Biochemist: What is the target, and where does the binder sit?

Structural biologist: It is a two-component response regulator from Rhodospirillales, possibly a single domain of it. The site spans two helices and the neighbouring strand and loops, with a hydrophobic patch beside a strongly charged region.

Biochemist: The target sequence is: MMRILLIEDDETVASVVTNGMAEANHEVTHTIDGQDGLSRAAKGKFDVMIFDRQLPGGVDGAELLRELRAHDVTTPVLFLSGLGALGDWMTGLEAGGDDYIVKPFVFSELLDRVEALHERRTTPEL

The starting minibinder, 64 residues long, is: PTLAERMARVLRRKMRRVGRLSPETRREIDSNIELILEYGDEDEDLGKRLFERSMELLREARRQ

This is the structural model for those sequences.
């Protein structure tokens, strides 16, 4: 049972993720708004977060993550990346993202990566 | 920094975050990083495949 924050403005992608995670016995909180997402991520107790890179209003999910990390939010983040330049997904990882997946994706692959991030969230040896 | 250097930097950071890696897994990822640095800017598809393989190894190590 994981609690997942999804910041994604595409209704079809959001439905695939929300319905698929529910079938896997996980709970998704979904928002399309970057500032609402930032507020929820800072206040909520999520196990994993899934961010789109491009959000409404010209908001970059990588910049949202940089801000969260600057405020000591360490929750694992997976970026959803569009087809295109290789640098798009690298920028998210450099901002502190823990993994990525390219759209369109197979849901079972997304689930596998999210579950791996949750297992990694337990206190690692440094 | 070049794309290859960015990939190497990300992988090294993630290796530090994994509590323990088997010596075999560490060697494979280190070898992938060397290939990324040597060829990854000239052959971006190869660099990406090596990066993705290394990420999969890290995911598997976390499941152990």

Structural biologist: Its first and third helices face the target. All structures and binding effects here are computed estimates, which only experiments could confirm.

Biochemist: What does R62M do in the third helix?

Structural biologist: It ranks about level with the start, which remains the parent sequence. Binder Arg62 lies against target Arg120, a like charge. Methionine removes that pairing and adds contact with target Leu117, but contacts with target Gly97 and Tyr100 are lost elsewhere, perhaps offsetting any gain.

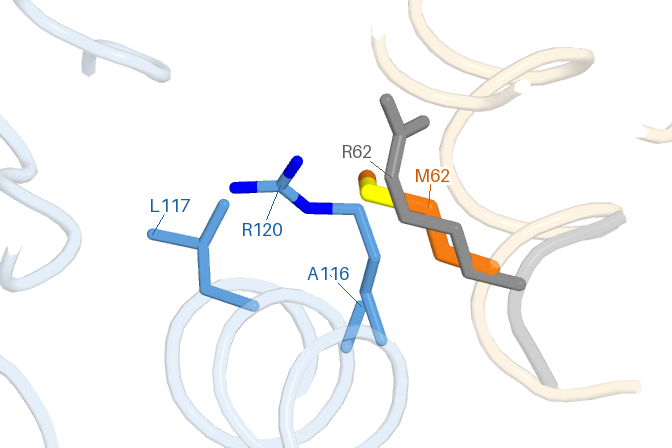
R62M near target Ala116, Leu117 and Arg120, with the old side chain gray, the new one orange and target residues blue. Each close-up shows one of several predicted models, with close polar atoms joined by dashes; only those that persist from model to model count as bonds in the text.

Biochemist: And R20N, in the loop after the first helix?

Structural biologist: The ranking hardly moves, so it is not kept. Neither arginine nor asparagine holds a steady contact with the target here.

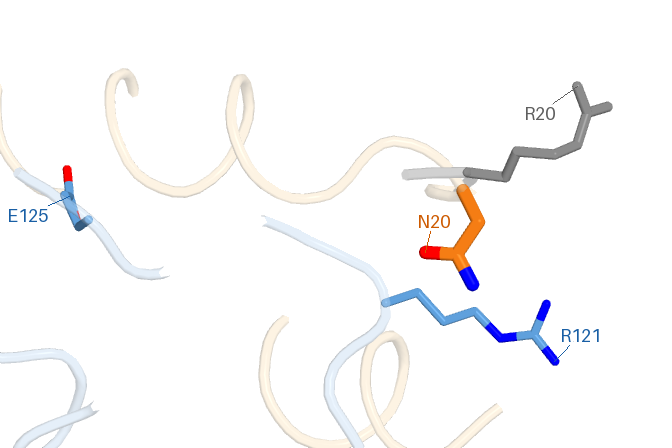
R20N with target Arg121 and Glu125.

Biochemist: What about R63W, near the binder's C terminus?

Structural biologist: It is expected neither to help nor to hurt, and is set aside. Arginine's hydrogen bond to the backbone of target Asp112 gives way to a ring resting against target Glu119, apparently an even trade.

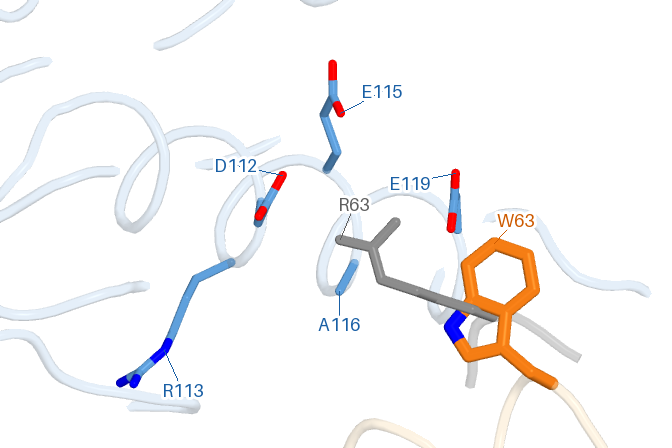
R63W with target Asp112, Ala116 and Glu119.

Biochemist: And a small polar residue there, R63N?

Structural biologist: This also ranks about the same, so the parent sequence stands. Asparagine loses the bond to target Asp112 and only grazes target Ala116 and Glu119, suggesting that the bond contributes little.

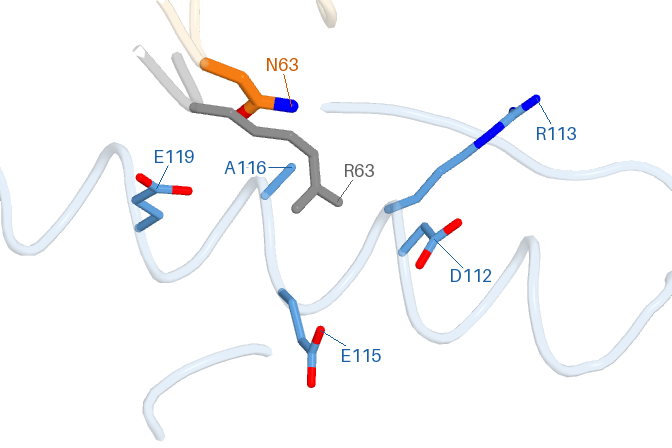
R63N with target Asp112, Ala116 and Glu119.

Biochemist: How does K14M fare in the first helix?

Structural biologist: It is predicted to stabilize the complex, and this mutant becomes the parent sequence. Lysine hydrogen-bonds to the backbone of target Gly97 and Asp98, whereas methionine lies against target Leu93 and Asp98. Binder Arg62 now bonds to that Asp98 backbone. A nonpolar side chain may suit position 14 because it sheds water more cheaply than a charged one.

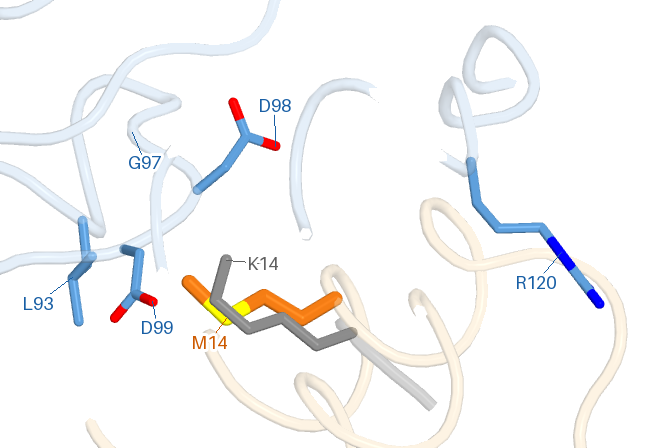
K14M with target Leu93, Gly97 and Asp98.

Biochemist: What does R62M do on this background?

Structural biologist: The ranking is essentially unchanged, so arginine stays. Both side chains touch target Ala116, Leu117 and Arg120, and methionine gives up the backbone hydrogen bond to target Asp98 at no evident net cost.

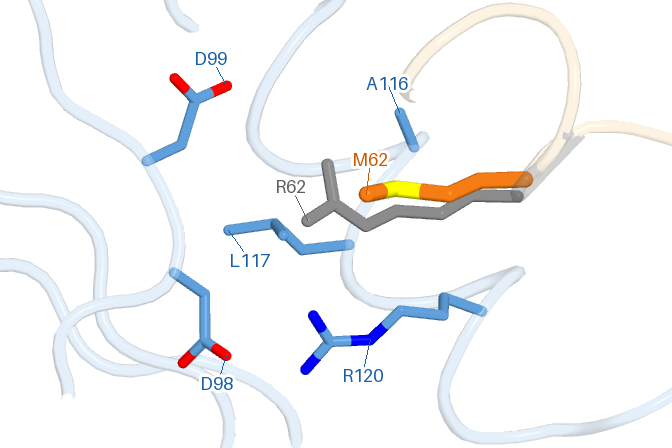
R62M with target Asp98, Ala116, Leu117 and Arg120.

Biochemist: What about V10L in the first helix with F51Y in the third?

Structural biologist: That mutant ranks far worse and is dropped. In the parent sequence, both positions meet target Met90 and Leu93, and binder Phe51 also meets target Trp89. Extra bulk or a buried hydroxyl might disrupt this hydrophobic cluster, but the mutant cannot be placed reliably, and neither mutation can be singled out.

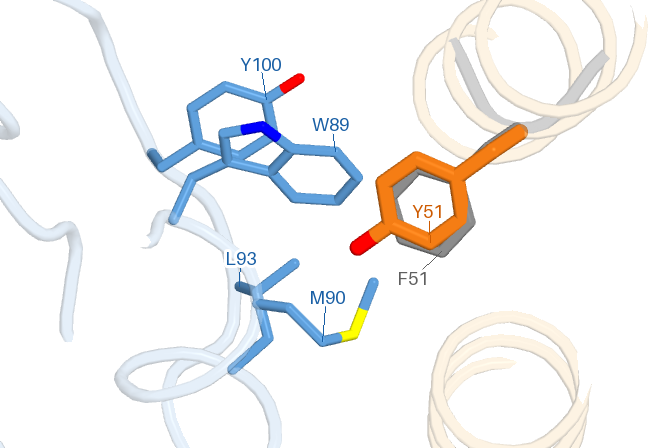
F51Y laid onto the parent sequence's pose, with target Trp89, Met90, Leu93 and Tyr100.

Biochemist: And G47A, within the third helix?

Structural biologist: No real change is predicted, and glycine stays. Alanine generally favors a helix more than glycine does, but neither residue steadily engages the target.

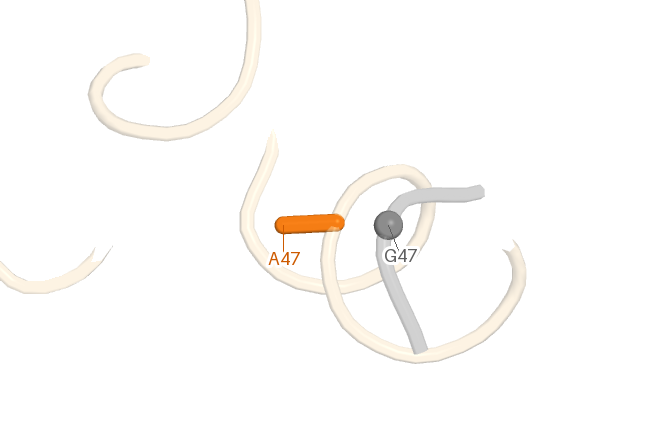
G47A, with no target residue close enough to be drawn.

Biochemist: What happens with M55Y and R63Y, both in that helix?

Structural biologist: The pair is expected to hurt badly and is discarded. Binder Met55 touches target Asp99 in the parent sequence, while binder Arg63 forms a salt bridge with target Asp112. The mutant has no trustworthy pose to explain the result. Position 63 tolerates other replacements on the starting background, which casts suspicion on M55Y without isolating it.

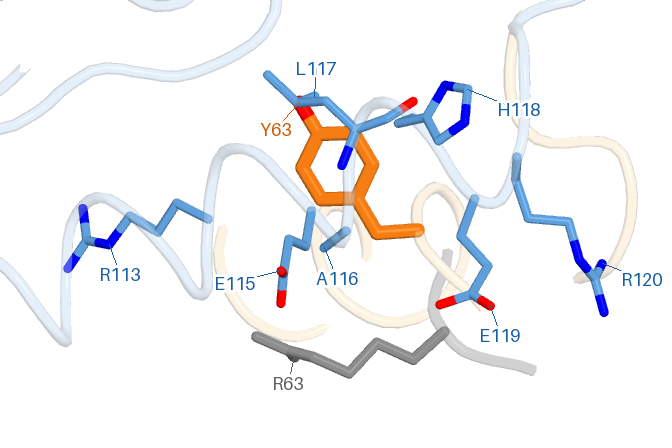
R63Y laid onto the parent sequence's pose, with target Glu115, Ala116 and Glu119.

Biochemist: What about a smaller side chain at position 10, V10A?

Structural biologist: The modelled interface deteriorates, so valine stays. Valine reaches target Met90, Leu93 and Glu94, while alanine only brushes Met90. The missing methyl groups probably leave the hydrophobic patch less well covered.

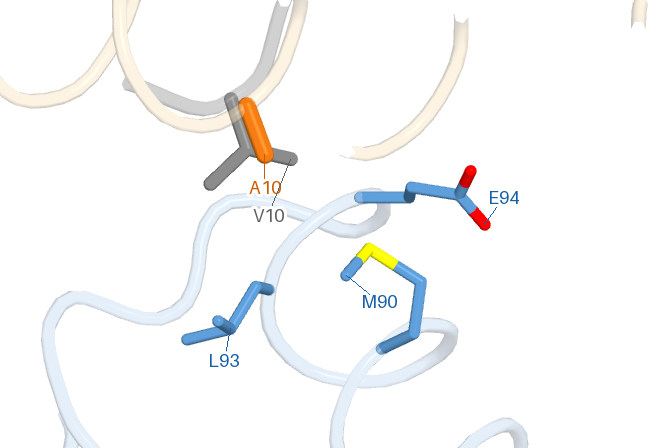
V10A with target Met90, Leu93 and Glu94.

Biochemist: And M7A in the first helix, together with R62M?

Structural biologist: This ranks far better, and both mutations enter the parent sequence. Binder Ala7 still touches target Met90, and binder Met62 keeps the contacts with target Ala116, Leu117 and Arg120 while losing the backbone bond. Elsewhere, binder Glu44 and Lys48 gain hydrogen bonds to the backbone of target Leu86 and Gly84, respectively. Since R62M alone is neutral on the same background, M7A seems to be needed, acting alone or with it. The smaller residue may let the helices settle more snugly.

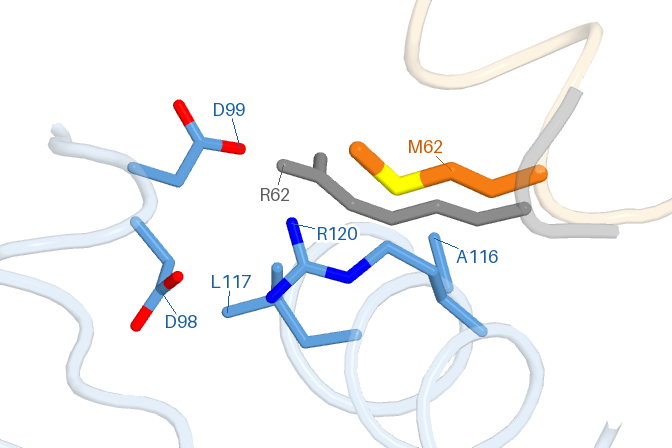
R62M with target Asp98, Ala116, Leu117 and Arg120.

Biochemist: How about R16E in the first helix with R59M in the third?

Structural biologist: Together they are predicted to destabilize the complex severely, so neither is kept. Binder Arg16 has no steady target partner, while binder Arg59 forms a salt bridge with target Asp99 despite lying beside target Arg113. Losing that bridge or shifting the binder's charge could matter, but the mutant's placement is too uncertain to tell.

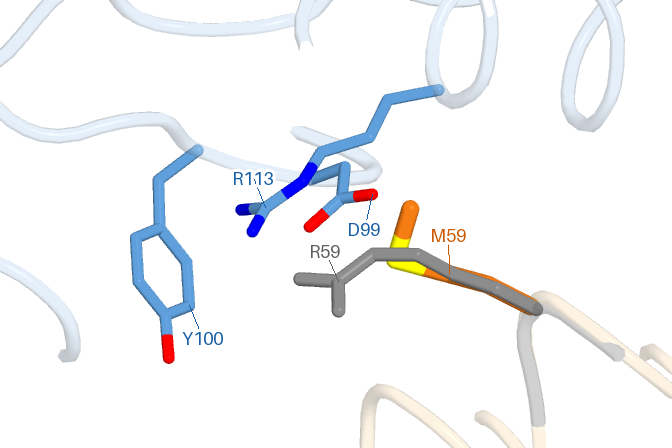
R59M laid onto the parent sequence's pose, with target Asp99, Tyr100 and Arg113.

Biochemist: What do L3I and R13I do in the first helix?

Structural biologist: They leave the ranking about where it is and are not adopted. Isoleucine at position 3 extends the contact from target Leu86 to Gly87 and Met90, while position 13 loses its hydrogen bond to the backbone of target Leu93. The effects may cancel, or both may be small.

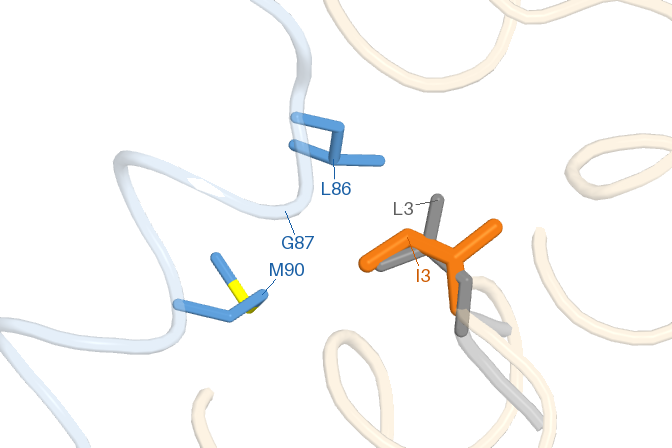
L3I with target Leu86, Gly87 and Met90.

Biochemist: And E44Y with E52Y, in the third helix?

Structural biologist: The modelled interface deteriorates sharply, and both glutamates stay. Binder Tyr44 retains the contacts with target Leu86, and binder Tyr52 still touches target Trp89 while adding a hydrogen bond to target Arg113. Binder Arg6 and Lys48 lose some packing, but the contacts do not readily explain so large a drop.

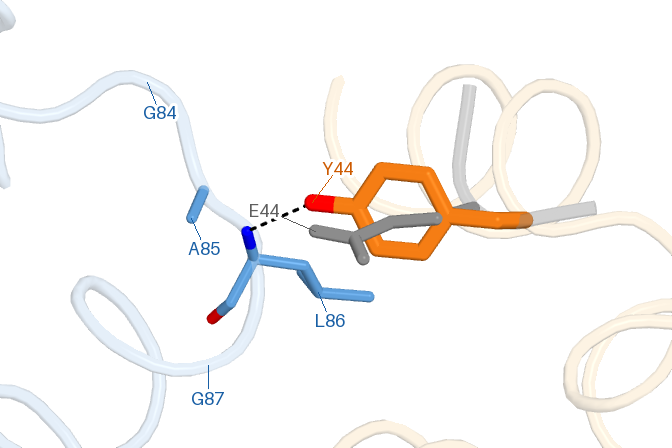
E44Y with target Gly84, Ala85, Leu86 and Gly87.

Biochemist: What about E44W with M55F?

Structural biologist: This mutant ranks far worse and is rejected. Binder Trp44 reaches target Trp89 and Met90, and binder Phe55 meets target Leu93 and Asp99 where methionine only skims the surface. However, the backbone hydrogen bonds to target Leu86 and Gly84 disappear. The added hydrophobic contact may not repay that loss, though the two mutations cannot be separated.

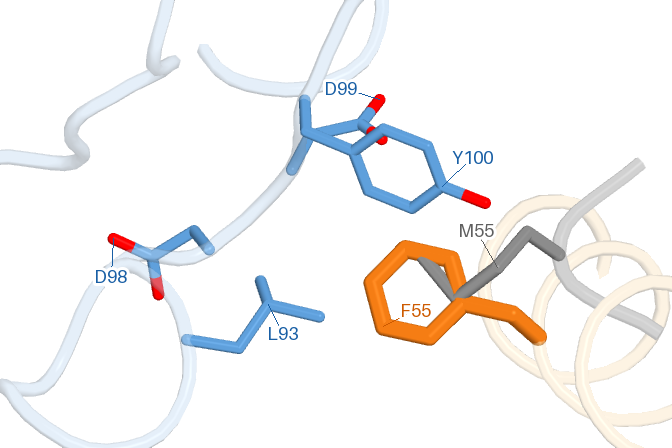
M55F with target Leu93, Asp99 and Tyr100.

Biochemist: Back in the first helix, what does M14L do?

Structural biologist: It is expected to help, and joins the parent sequence. Leucine keeps the contact with target Asp98 but loses the one with target Leu93, while binder Arg17 comes to rest against target Arg120. The contacts offer no clear reason; perhaps leucine, also nonpolar but less flexible, costs less to hold in place.

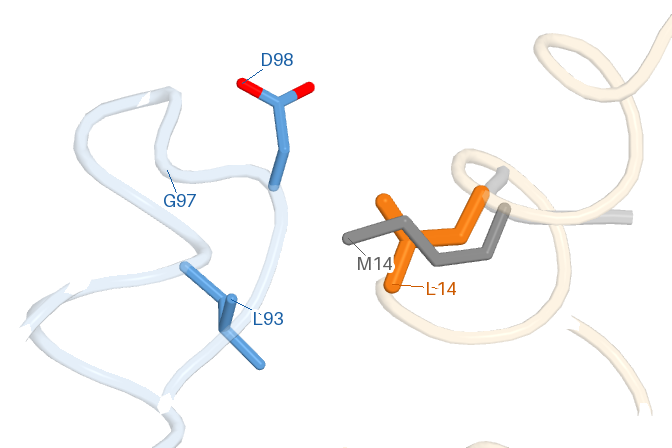
M14L with target Leu93, Gly97 and Asp98.

Biochemist: And F51L, in the third helix?

Structural biologist: It is predicted to destabilize the complex, so phenylalanine stays. The ring spans target Leu86, Trp89, Met90, Leu93 and Tyr100, whereas leucine reaches only Met90. It seems too small to cover the patch.

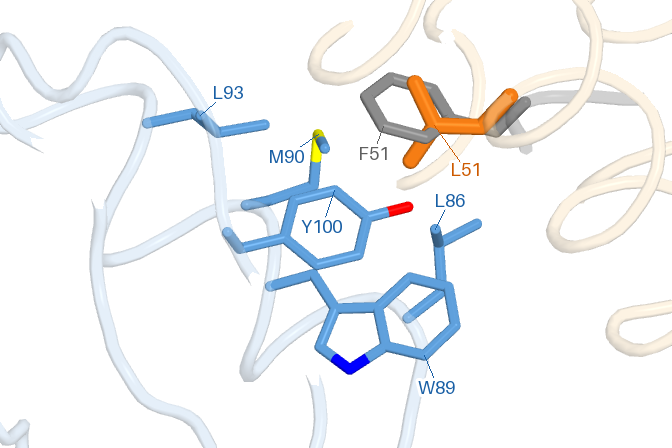
F51L with target Leu86, Trp89, Met90, Leu93 and Tyr100.

Biochemist: Which design comes out best overall?

Structural biologist: The one carrying M7A, K14L and R62M, which ranks far better than the start and has a confidently predicted interface. Its sequence is: PTLAERAARVLRRLMRRVGRLSPETRREIDSNIELILEYGDEDEDLGKRLFERSMELLREAMRQ

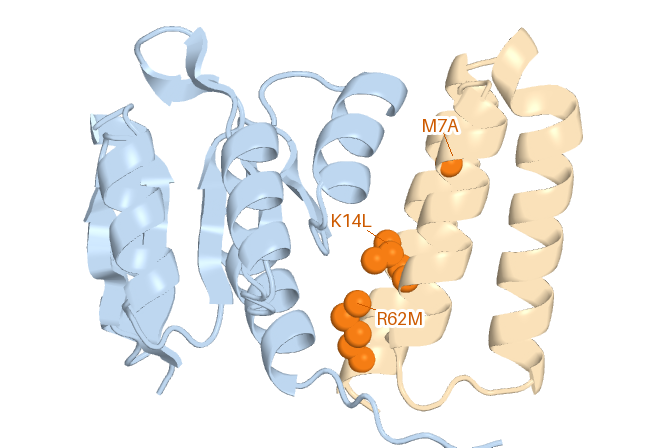
The final complex, with the target pale blue, the binder pale orange and side chains that differ from the start as orange spheres.

Biochemist: So what does this target want from a binder?

Structural biologist: The predictions favor closely fitted nonpolar cover for target Leu86, Trp89, Met90 and Leu93. Binder Phe51 and Val10 provide it, and shrinking either is expected to hurt. They also favor leucine at binder position 14 and a small residue at 7, at least alongside Met62.

Around that core, the best model keeps polar anchors: binder Glu44 and Lys48 bond to the target backbone, while binder Arg6, Arg17 and Arg59 pair with target Glu94, Asp98 and Asp99, respectively, though none is tested alone. Binder positions 20, 47, 62 and 63 tolerate the single mutations tried. The changes to avoid are the paired mutations that put new aromatic side chains along the third helix, and the combined replacement of binder Arg16 and Arg59.